# Fitting a nanobody to a lipocalin-like protein

This site on a lipocalin-like domain-containing protein poses a mixed chemical problem. Its strands and loops display aliphatic side chains and tyrosines alongside lysines and acidic residues. A binder must cover the nonpolar surface while leaving polar groups either a partner or access to water.

Target sequence: MKNAIMLLVLALFATSVHSQSLTQKDLTGTWLVTNVENSSSNLKMATAMKNAIINLYADNSFEIKEKQDDGTYSYKTTTNKNATWSYNPSTQTISTTRSKMTLKVSQSGGKTYFADADSGLKFEVTKPI

Starting nanobody: EVQLVESGGGLVQAGGSLRLSCAASGRTSSIYEMGWFRQAPGKERTFVARIFRGVDNTYYADSVKGRFTISRDNAKNTVYLQMNSLKPEDTAIYYCAAESASKDQPPYAYWGQGTQVTVSS

The two are predicted to dock like this:
């Protein structure tokens, strides 16, 4: 009983520590949006972002590729070519330029989330590489 | 540079099966997605299926759902398309394509030369 409770608490604490310890290096790369929560907050954007690619490049350029539903090409870049990203690890917040996105990063249940303050949408994301 | 080579096409009777392969070579480390497209004579090229390299996430065109299965072998840099219950309307040149994580790449920057699939009635 006592050991099982201690292990449960350690597992929860370790999960919280990992979500608070994400670095810019951890975030750099290509992210796939696998699910969109709170989609009623902006249904058009939620539909566009399902299966979208969010690229957080090492040179701080920022790119979103949205899936086309016409069957010919899978993705279209929708962000300004000169958009950039930056990350504040103290607030776990990705800020962007030339875009309205401000993404709060969190981890829960082994999954990573980017919550967009402007739209109210919460993107479940994973690195597909 | 990435090269994609398709194989496994051929002539098959309606109701039959074929398995296509697409082998990727060259600078493949940035490839995060591979997929299949097809083009029937006189028609535009259309999406068939795609799979991510690092996650189990597949997507199918409605016309092939339940009949076609896309899979991968990352050790061989190869994707497969298992095509079951084939219909004459599946007749097309099947193209493999790949999506790269490289900055400012157009969508599906890499394409194979295609493999012919012909389904006889």
């Amino acid at each position: 009983m006592k050991n099982a409770i201690m292990l449960l608490v350690l597992a929860l604490f370790a999960t919280s520590v990992h979500s608070q310890s994400l670095t810019q290096k951890d975030l750099t790369g290509t992210w796939l949006v696998t699910n969109v929560e709170n989609s009623s907050s902006n249904l058009k954007m939620a539909t566009a972002m399902k299966n979208a690619i969010i690229n957080l490049y090492a040179d701080n350029s920022f790119e979103i590729k949205e899936k086309q539903d016409d069957g010919t090409y899978s993705y279209k870049t929708t962000t300004n070519k000169n958009a950039t990203w930056s990350y504040n690890p103290s607030t776990q917040t990705i800020s962007t330029t030339r875009s309205k996105m401000t993404l709060k990063v969190s981890q829960s249940g082994g999954k990573t989330y980017f919550a967009d303050a402007d739209s109210g949408l919460k993107f479940e994301v994973t690195k597909p590489i | 540079e990435v090269q994609l080579v398709e194989s496994g096409g051929g002539l098959v009777q309606a109701g039959g099966s074929l398995r296509l392969s697409c082998a990727a070579s060259g600078r493949t480390s940035s490839i995060y997605e591979m997929g299949w497209f097809r083009q029937a004579p006189g028609k535009e090229r259309t999406f068939v299926a795609r799979i991510f390299r690092g996650v189990d996430n597949t997507y199918y065109a409605d016309s092939v759902k339940g009949r076609f299965t896309i899979s991968r072998d990352n050790a061989k840099n190869t994707v497969y398309l298992q095509m079951n219950s084939l219909k004459p309307e599946d007749t097309a040149i099947y193209y493999c394509a790949a999506e790269s994580a490289s900055k400012d790449q157009p969508p599906y920057a890499y394409w194979g030369q295609g493999t012919q699939v012909t389904v006889s009635s």

All structures and changes in binding described here are computed, not measured. Residues are numbered sequentially along each chain, not by an antibody scheme. Each round mutates the template, the best nanobody so far, whose binding loops are CDR1, CDR2 and CDR3.

## Round 1: Gly54Pro + Lys103Arg

Gly54Pro + Lys103Arg is predicted to impair binding severely, and the template stays. No reliable complex emerges. In the template, Gly54 hydrogen bonds backbone to backbone with target Pro128, while Lys103 lies against target Tyr57 and Ser61 and forms a salt bridge with target Asp59. Proline may distort that backbone, or arginine may fit poorly in lysine's place.

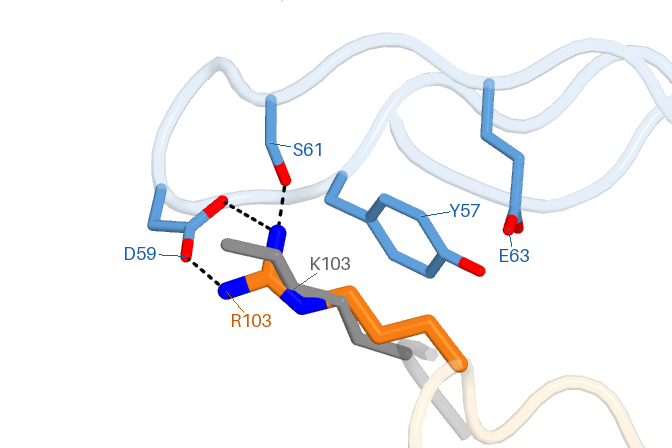
Lys103Arg near target Tyr57, Asp59, Ser61 and Glu63, with the old side chain gray, the new one orange and target residues blue. Dashes in these pictures mark polar contacts in a single prediction; a bond that most other predictions lack is treated as absent in the text.

## Round 2: Glu99Asp + Ala101Tyr + Pro107Leu

With Glu99Asp + Ala101Tyr + Pro107Leu, predicted binding is far weaker. In the template's CDR3, Glu99 pairs with target Lys65, Ala101 grazes target Thr30, Tyr57 and Ile129, and Pro107 rests on target Tyr75. The variant cannot be placed confidently, so a shorter acid, a bulky ring and lost proline rigidity all remain possible causes.

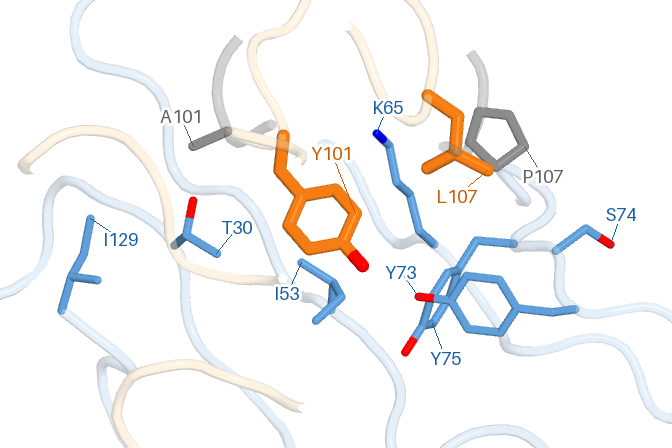
Ala101Tyr and Pro107Leu among target residues including Thr30, Tyr75 and Ile129.

## Round 3: Arg53Thr + Gly54Phe + Val55Phe

Arg53Thr + Gly54Phe + Val55Phe is far inferior by the score. All three original CDR2 residues lie by target Pro128, with Val55 also brushing target Leu32, Thr126 and Lys127. Adjacent phenylalanines may crowd this close approach, although there is no dependable model to confirm it.

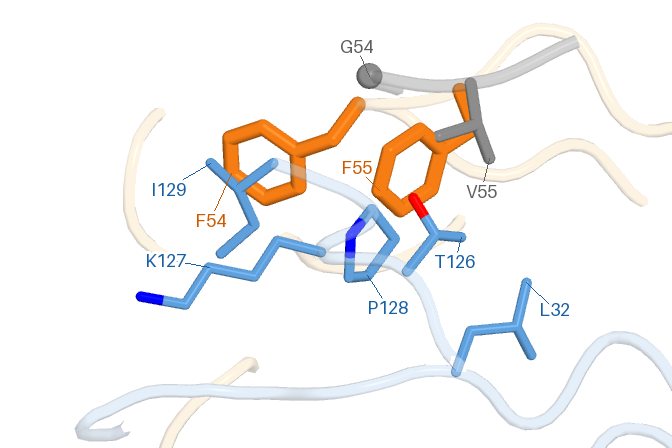
Val55Phe and Gly54Phe, overlaid on the template's pose, near target Leu32, Thr126 and Pro128.

## Round 4: Asn57Trp + Gln105Asp + Pro107Val

Asn57Trp + Gln105Asp + Pro107Val is predicted to impair binding greatly, and its docking is uncertain. Binder Asn57 originally skims target Leu32 and Asn51, and binder Gln105 skims target Lys65. Tryptophan may be too large, or valine may disturb the fit of binder Pro107 on target Tyr75. An acid near the lysine does not rescue the combination.

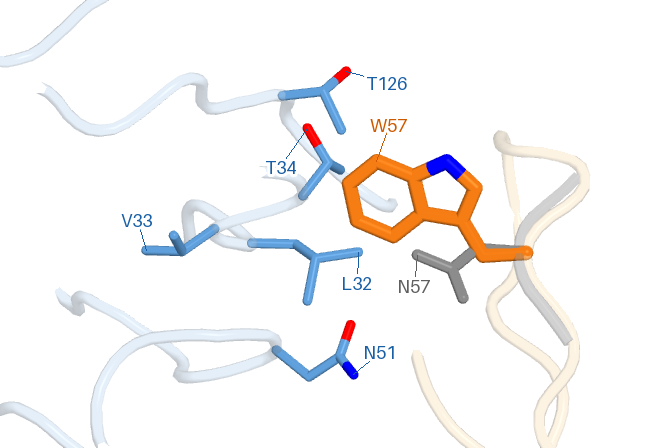
Asn57Trp, overlaid on the template's pose, near target Leu32, Thr34 and Asn51.

## Round 5: Tyr32Phe + Gly54Asn + Ser102Arg

Tyr32Phe + Gly54Asn + Ser102Arg is predicted to improve binding greatly and becomes the template. Without its hydroxyl, the CDR1 ring at 32 exchanges target Thr30 for Tyr75 while keeping Ile53, Pro128 and Ile129, a largely nonpolar setting. Binder Asn54 preserves the backbone bond to target Pro128 and adds packing there and on Ile129.

Binder Arg102 makes only light contact, as serine did. Elsewhere, binder Val55 settles on target Leu32, and binder Glu99 trades its salt bridge for a bond to the backbone of target Tyr75. Better packing plausibly explains the gain, but no single mutation can be credited.

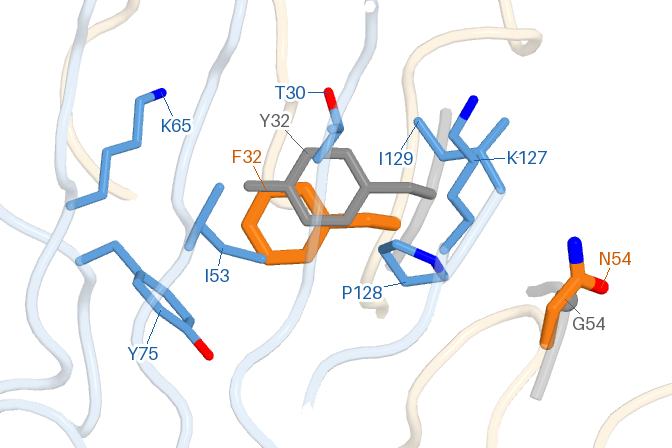
Tyr32Phe and Gly54Asn with target Ile53, Tyr75, Pro128 and Ile129.

## Round 6: Val55His + Ala101Lys + Gln105Tyr

Predicted binding is much weaker with Val55His + Ala101Lys + Gln105Tyr, and no trustworthy complex results. The template's Ala101 now sits against target Thr30, its backbone bonded to target Asn55 and Tyr57, which probably leaves little room for lysine. Histidine also brings polarity where valine covered target Leu32 and Pro128, and tyrosine adds bulk by target Lys65.

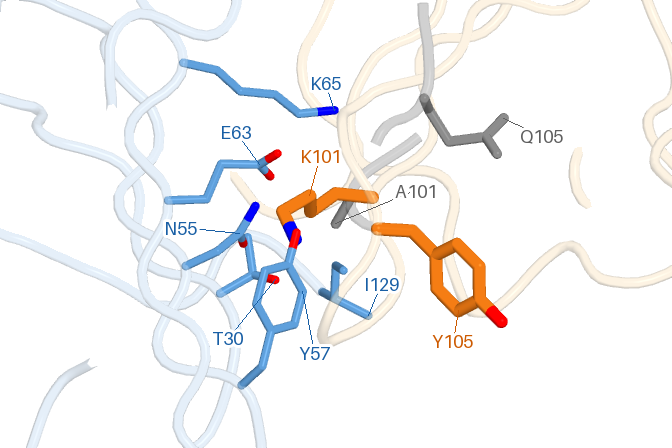
Ala101Lys and Gln105Tyr, overlaid on the template's pose, near target Thr30, Asn55, Tyr57 and Lys65.

## Round 7: Phe32Tyr + Phe52Tyr

Phe32Tyr + Phe52Tyr is inferior by the score and is dropped. Binder Tyr32 returns from target Tyr75 to Thr30. Binder Tyr52 stays on target Leu32 and adds a hydrogen bond to target Tyr75, as does binder Glu33. However, binder Asn57, Glu99 and Ser100 lose their bonds to the target. The added hydroxyls seem to rearrange the polar network at a net cost.

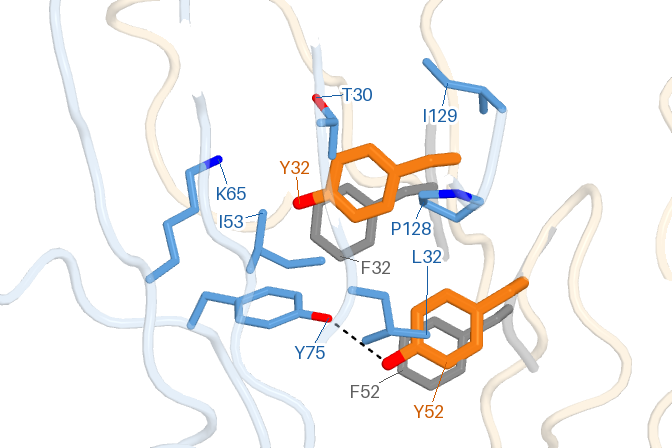
Phe32Tyr and Phe52Tyr with target Thr30, Leu32, Ile53 and Tyr75.

## Round 8: Ser30Lys + Arg50Ile

Ser30Lys + Arg50Ile is predicted to impair binding sharply, leaving no convincing placement. Binder Ser30 only grazes target Ile129, and binder Arg50 sits near the like charge of target Lys67. Removing that repulsion might have helped, so the contacts do not explain this result.

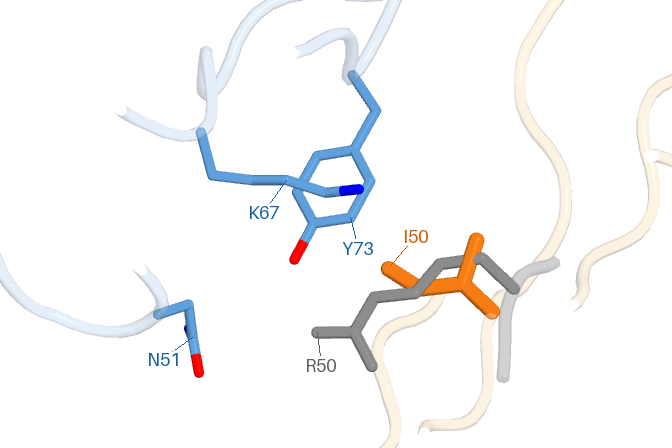
Arg50Ile beside target Asn51, Lys67 and Tyr73.

## Round 9: Met34Ile + Gln105Ala

With Met34Ile + Gln105Ala, predicted binding is stronger, and both mutations are carried forward. Binder Gln105 scarcely reached target Lys65, whereas Ala105 makes a backbone hydrogen bond to it, replacing the one from binder Ser100. The smaller side chain may let CDR3 settle better. Binder position 34 has no steady target contact before or after, so any contribution is probably indirect.

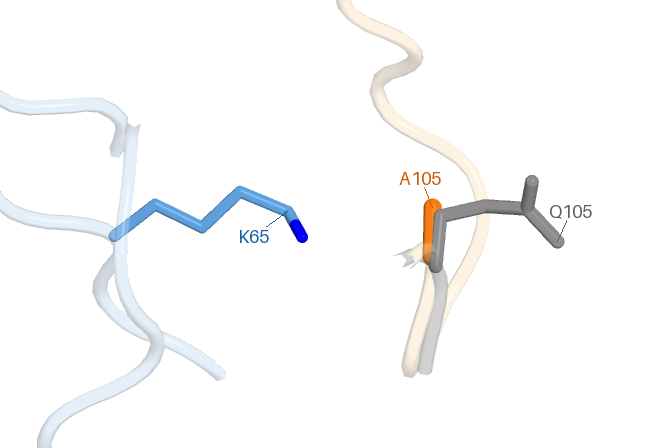
Gln105Ala beside target Lys65.

## Round 10: Phe32Tyr + Lys103Leu

Phe32Tyr + Lys103Leu is far inferior by the score, with no reliable bound structure. The hydroxyl returns to the ring that meets target Ile53, Tyr75, Pro128 and Ile129. Branched, uncharged leucine replaces a lysine lying along target Tyr57 and Ser61. Rounds 1 and 7 cast suspicion on both positions without isolating either.

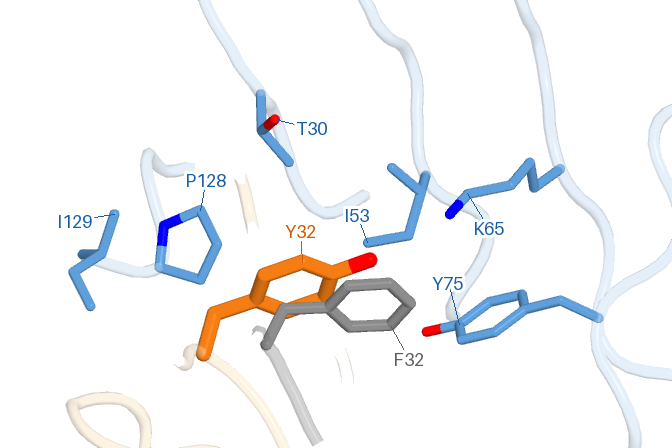
Phe32Tyr among target Thr30, Ile53, Tyr75, Pro128 and Ile129.

## Round 11: Glu33Leu + Tyr59Ser + Ala101Ser

Glu33Leu + Tyr59Ser + Ala101Ser leaves predicted binding essentially unchanged, so the template stays. Binder Leu33 gives up glutamate's salt bridge to target Lys67, while Ser59 and Ser101 add hydrogen bonds to target Tyr73 and Thr30, respectively. Binder Arg50 leaves target Lys67 for Tyr73, and the nanobody's framework Phe37 and Phe47 reach target Thr72. Gains and losses apparently cancel.

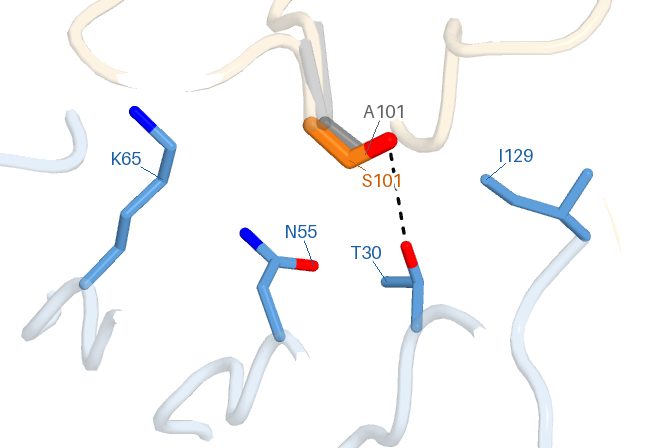
Ala101Ser with target Thr30, Asn55, Lys65 and Ile129.

## Round 12: Arg53Lys + Glu99Asp

Arg53Lys + Glu99Asp is predicted to impair binding severely, although both charges are conserved. Binder Glu99 lay against target Tyr75 and bonded to its backbone, but aspartate, a methylene shorter, hardly reaches it. Binder Lys53 remains a marginal contact. Despite some new contacts elsewhere, binder Ala101 and Lys103 lose their backbone bonds to target Tyr57. Reach at 99 may therefore help seat CDR3.

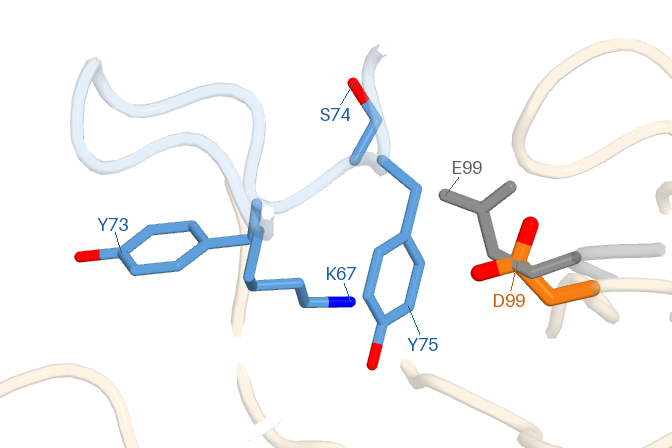
Glu99Asp near target Lys67, Tyr73, Ser74 and Tyr75.

## Round 13: Tyr59Ser + Ala101Ser + Asp104Gly

Predicted binding is weaker with Tyr59Ser + Ala101Ser + Asp104Gly. Binder Asp104 made a backbone hydrogen bond to target Glu63 despite their like charges, and glycine loses the contact altogether. Binder Ser101 keeps alanine's contacts, but Ser59 leaves target Tyr73 and Lys103 loses its bond to target Tyr57. Glycine may loosen the loop, though this variant also differs from round 11 in lacking Glu33Leu.

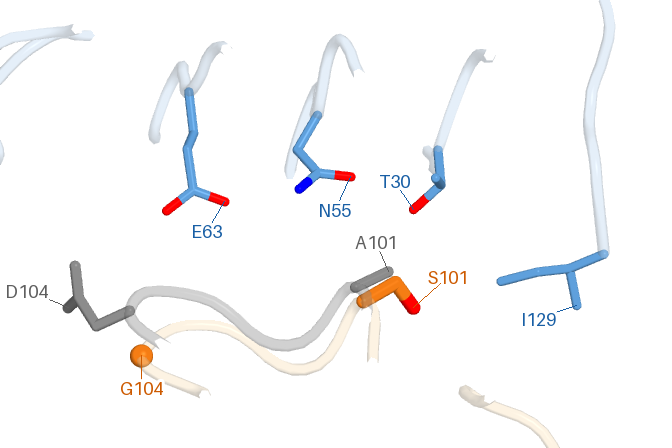
Ala101Ser and Asp104Gly with target Thr30, Asn55, Glu63 and Ile129.

## Round 14: Ala105Leu + Pro107Thr

Ala105Leu + Pro107Thr is far inferior by the score. Binder Leu105 loses the backbone bond to target Lys65, while Thr107 skims target Ser74 and Tyr75 as proline did. Other contacts appear, but binder Glu99 loses its bond to target Tyr75 and Ala101 its packing on target Thr30. Extra bulk or lost rigidity probably displaces CDR3.

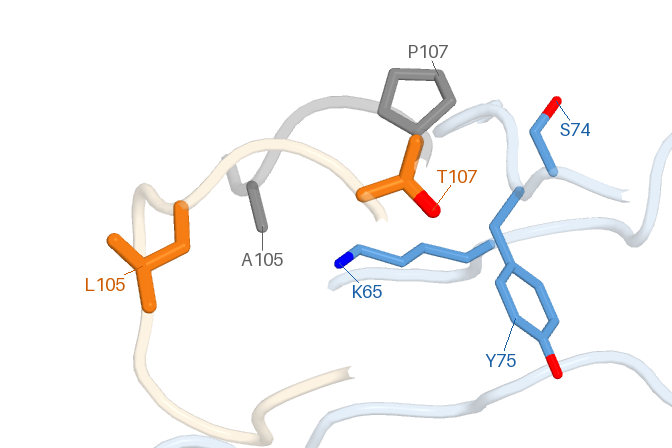
Pro107Thr and Ala105Leu near target Lys65, Ser74 and Tyr75.

## Round 15: Glu33Leu + Arg53Thr + Tyr59Ser

Glu33Leu + Arg53Thr + Tyr59Ser is predicted to improve binding and becomes the template. Binder Thr53 hydrogen bonds to the backbone of target Pro128, which arginine only brushed. As in round 11, Leu33 surrenders the salt bridge, Ser59 stays on target Tyr73, and binder Arg50 moves from target Lys67 to Tyr73. Binder Phe47 gains target Thr72, and Lys103 bonds to the backbone of target Lys81.

The comparison with round 11 points to Thr53, although Ala101Ser is also absent here. Arg53Thr appeared in round 3 too, so a poor combination need not condemn every member.

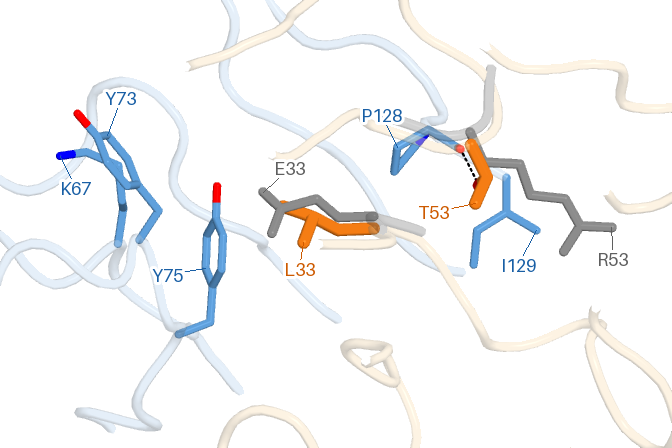
Glu33Leu and Arg53Thr with target Lys67, Tyr73, Tyr75 and Pro128.

## What this target wants

The round 15 design is the best overall, with far stronger predicted binding than the start. It carries Tyr32Phe + Glu33Leu + Met34Ile + Arg53Thr + Gly54Asn + Tyr59Ser + Ser102Arg + Gln105Ala.

Final nanobody: EVQLVESGGGLVQAGGSLRLSCAASGRTSSIFLIGWFRQAPGKERTFVARIFTNVDNTSYADSVKGRFTISRDNAKNTVYLQMNSLKPEDTAIYYCAAESARKDAPPYAYWGQGTQVTVSS

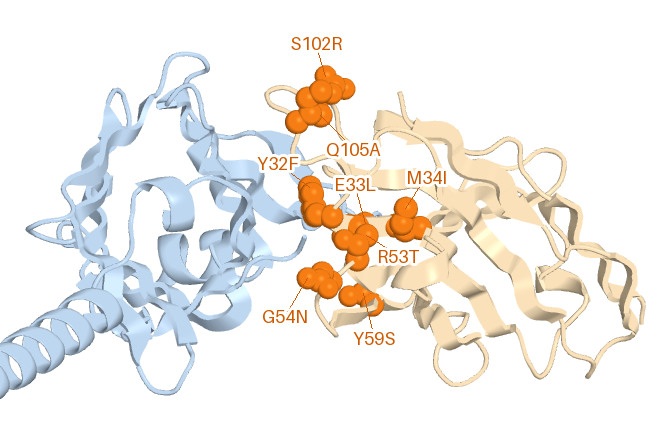
The final complex, with the target pale blue, the binder pale orange and side chains that differ from the start as orange spheres.

The predictions favor nonpolar cover for target Leu32, Ile53, Tyr75, Pro128 and Ile129, supplied by binder Phe32, Phe52 and Val55. Beside these, compact polar Thr53 and Asn54 engage the backbone of target Pro128. Binder Phe37, Phe47, Arg50, Ser59 and Tyr108 cover the target loop around Thr72 and Tyr73.

In CDR3, they favor glutamate's reach at 99, small residues at 101 and 105, and retention of Lys103, Asp104 and Pro107. This arrangement supports backbone hydrogen bonds to target Asn55, Tyr57, Glu63 and Lys65.

Because the mutations come in groups, the warnings are inferences. The predictions disfavor combinations that add ring hydroxyls at binder positions 32 and 52, put proline or a large ring at 54, enlarge 55, shorten 99, add much bulk at 101 or 105, or place glycine at 104.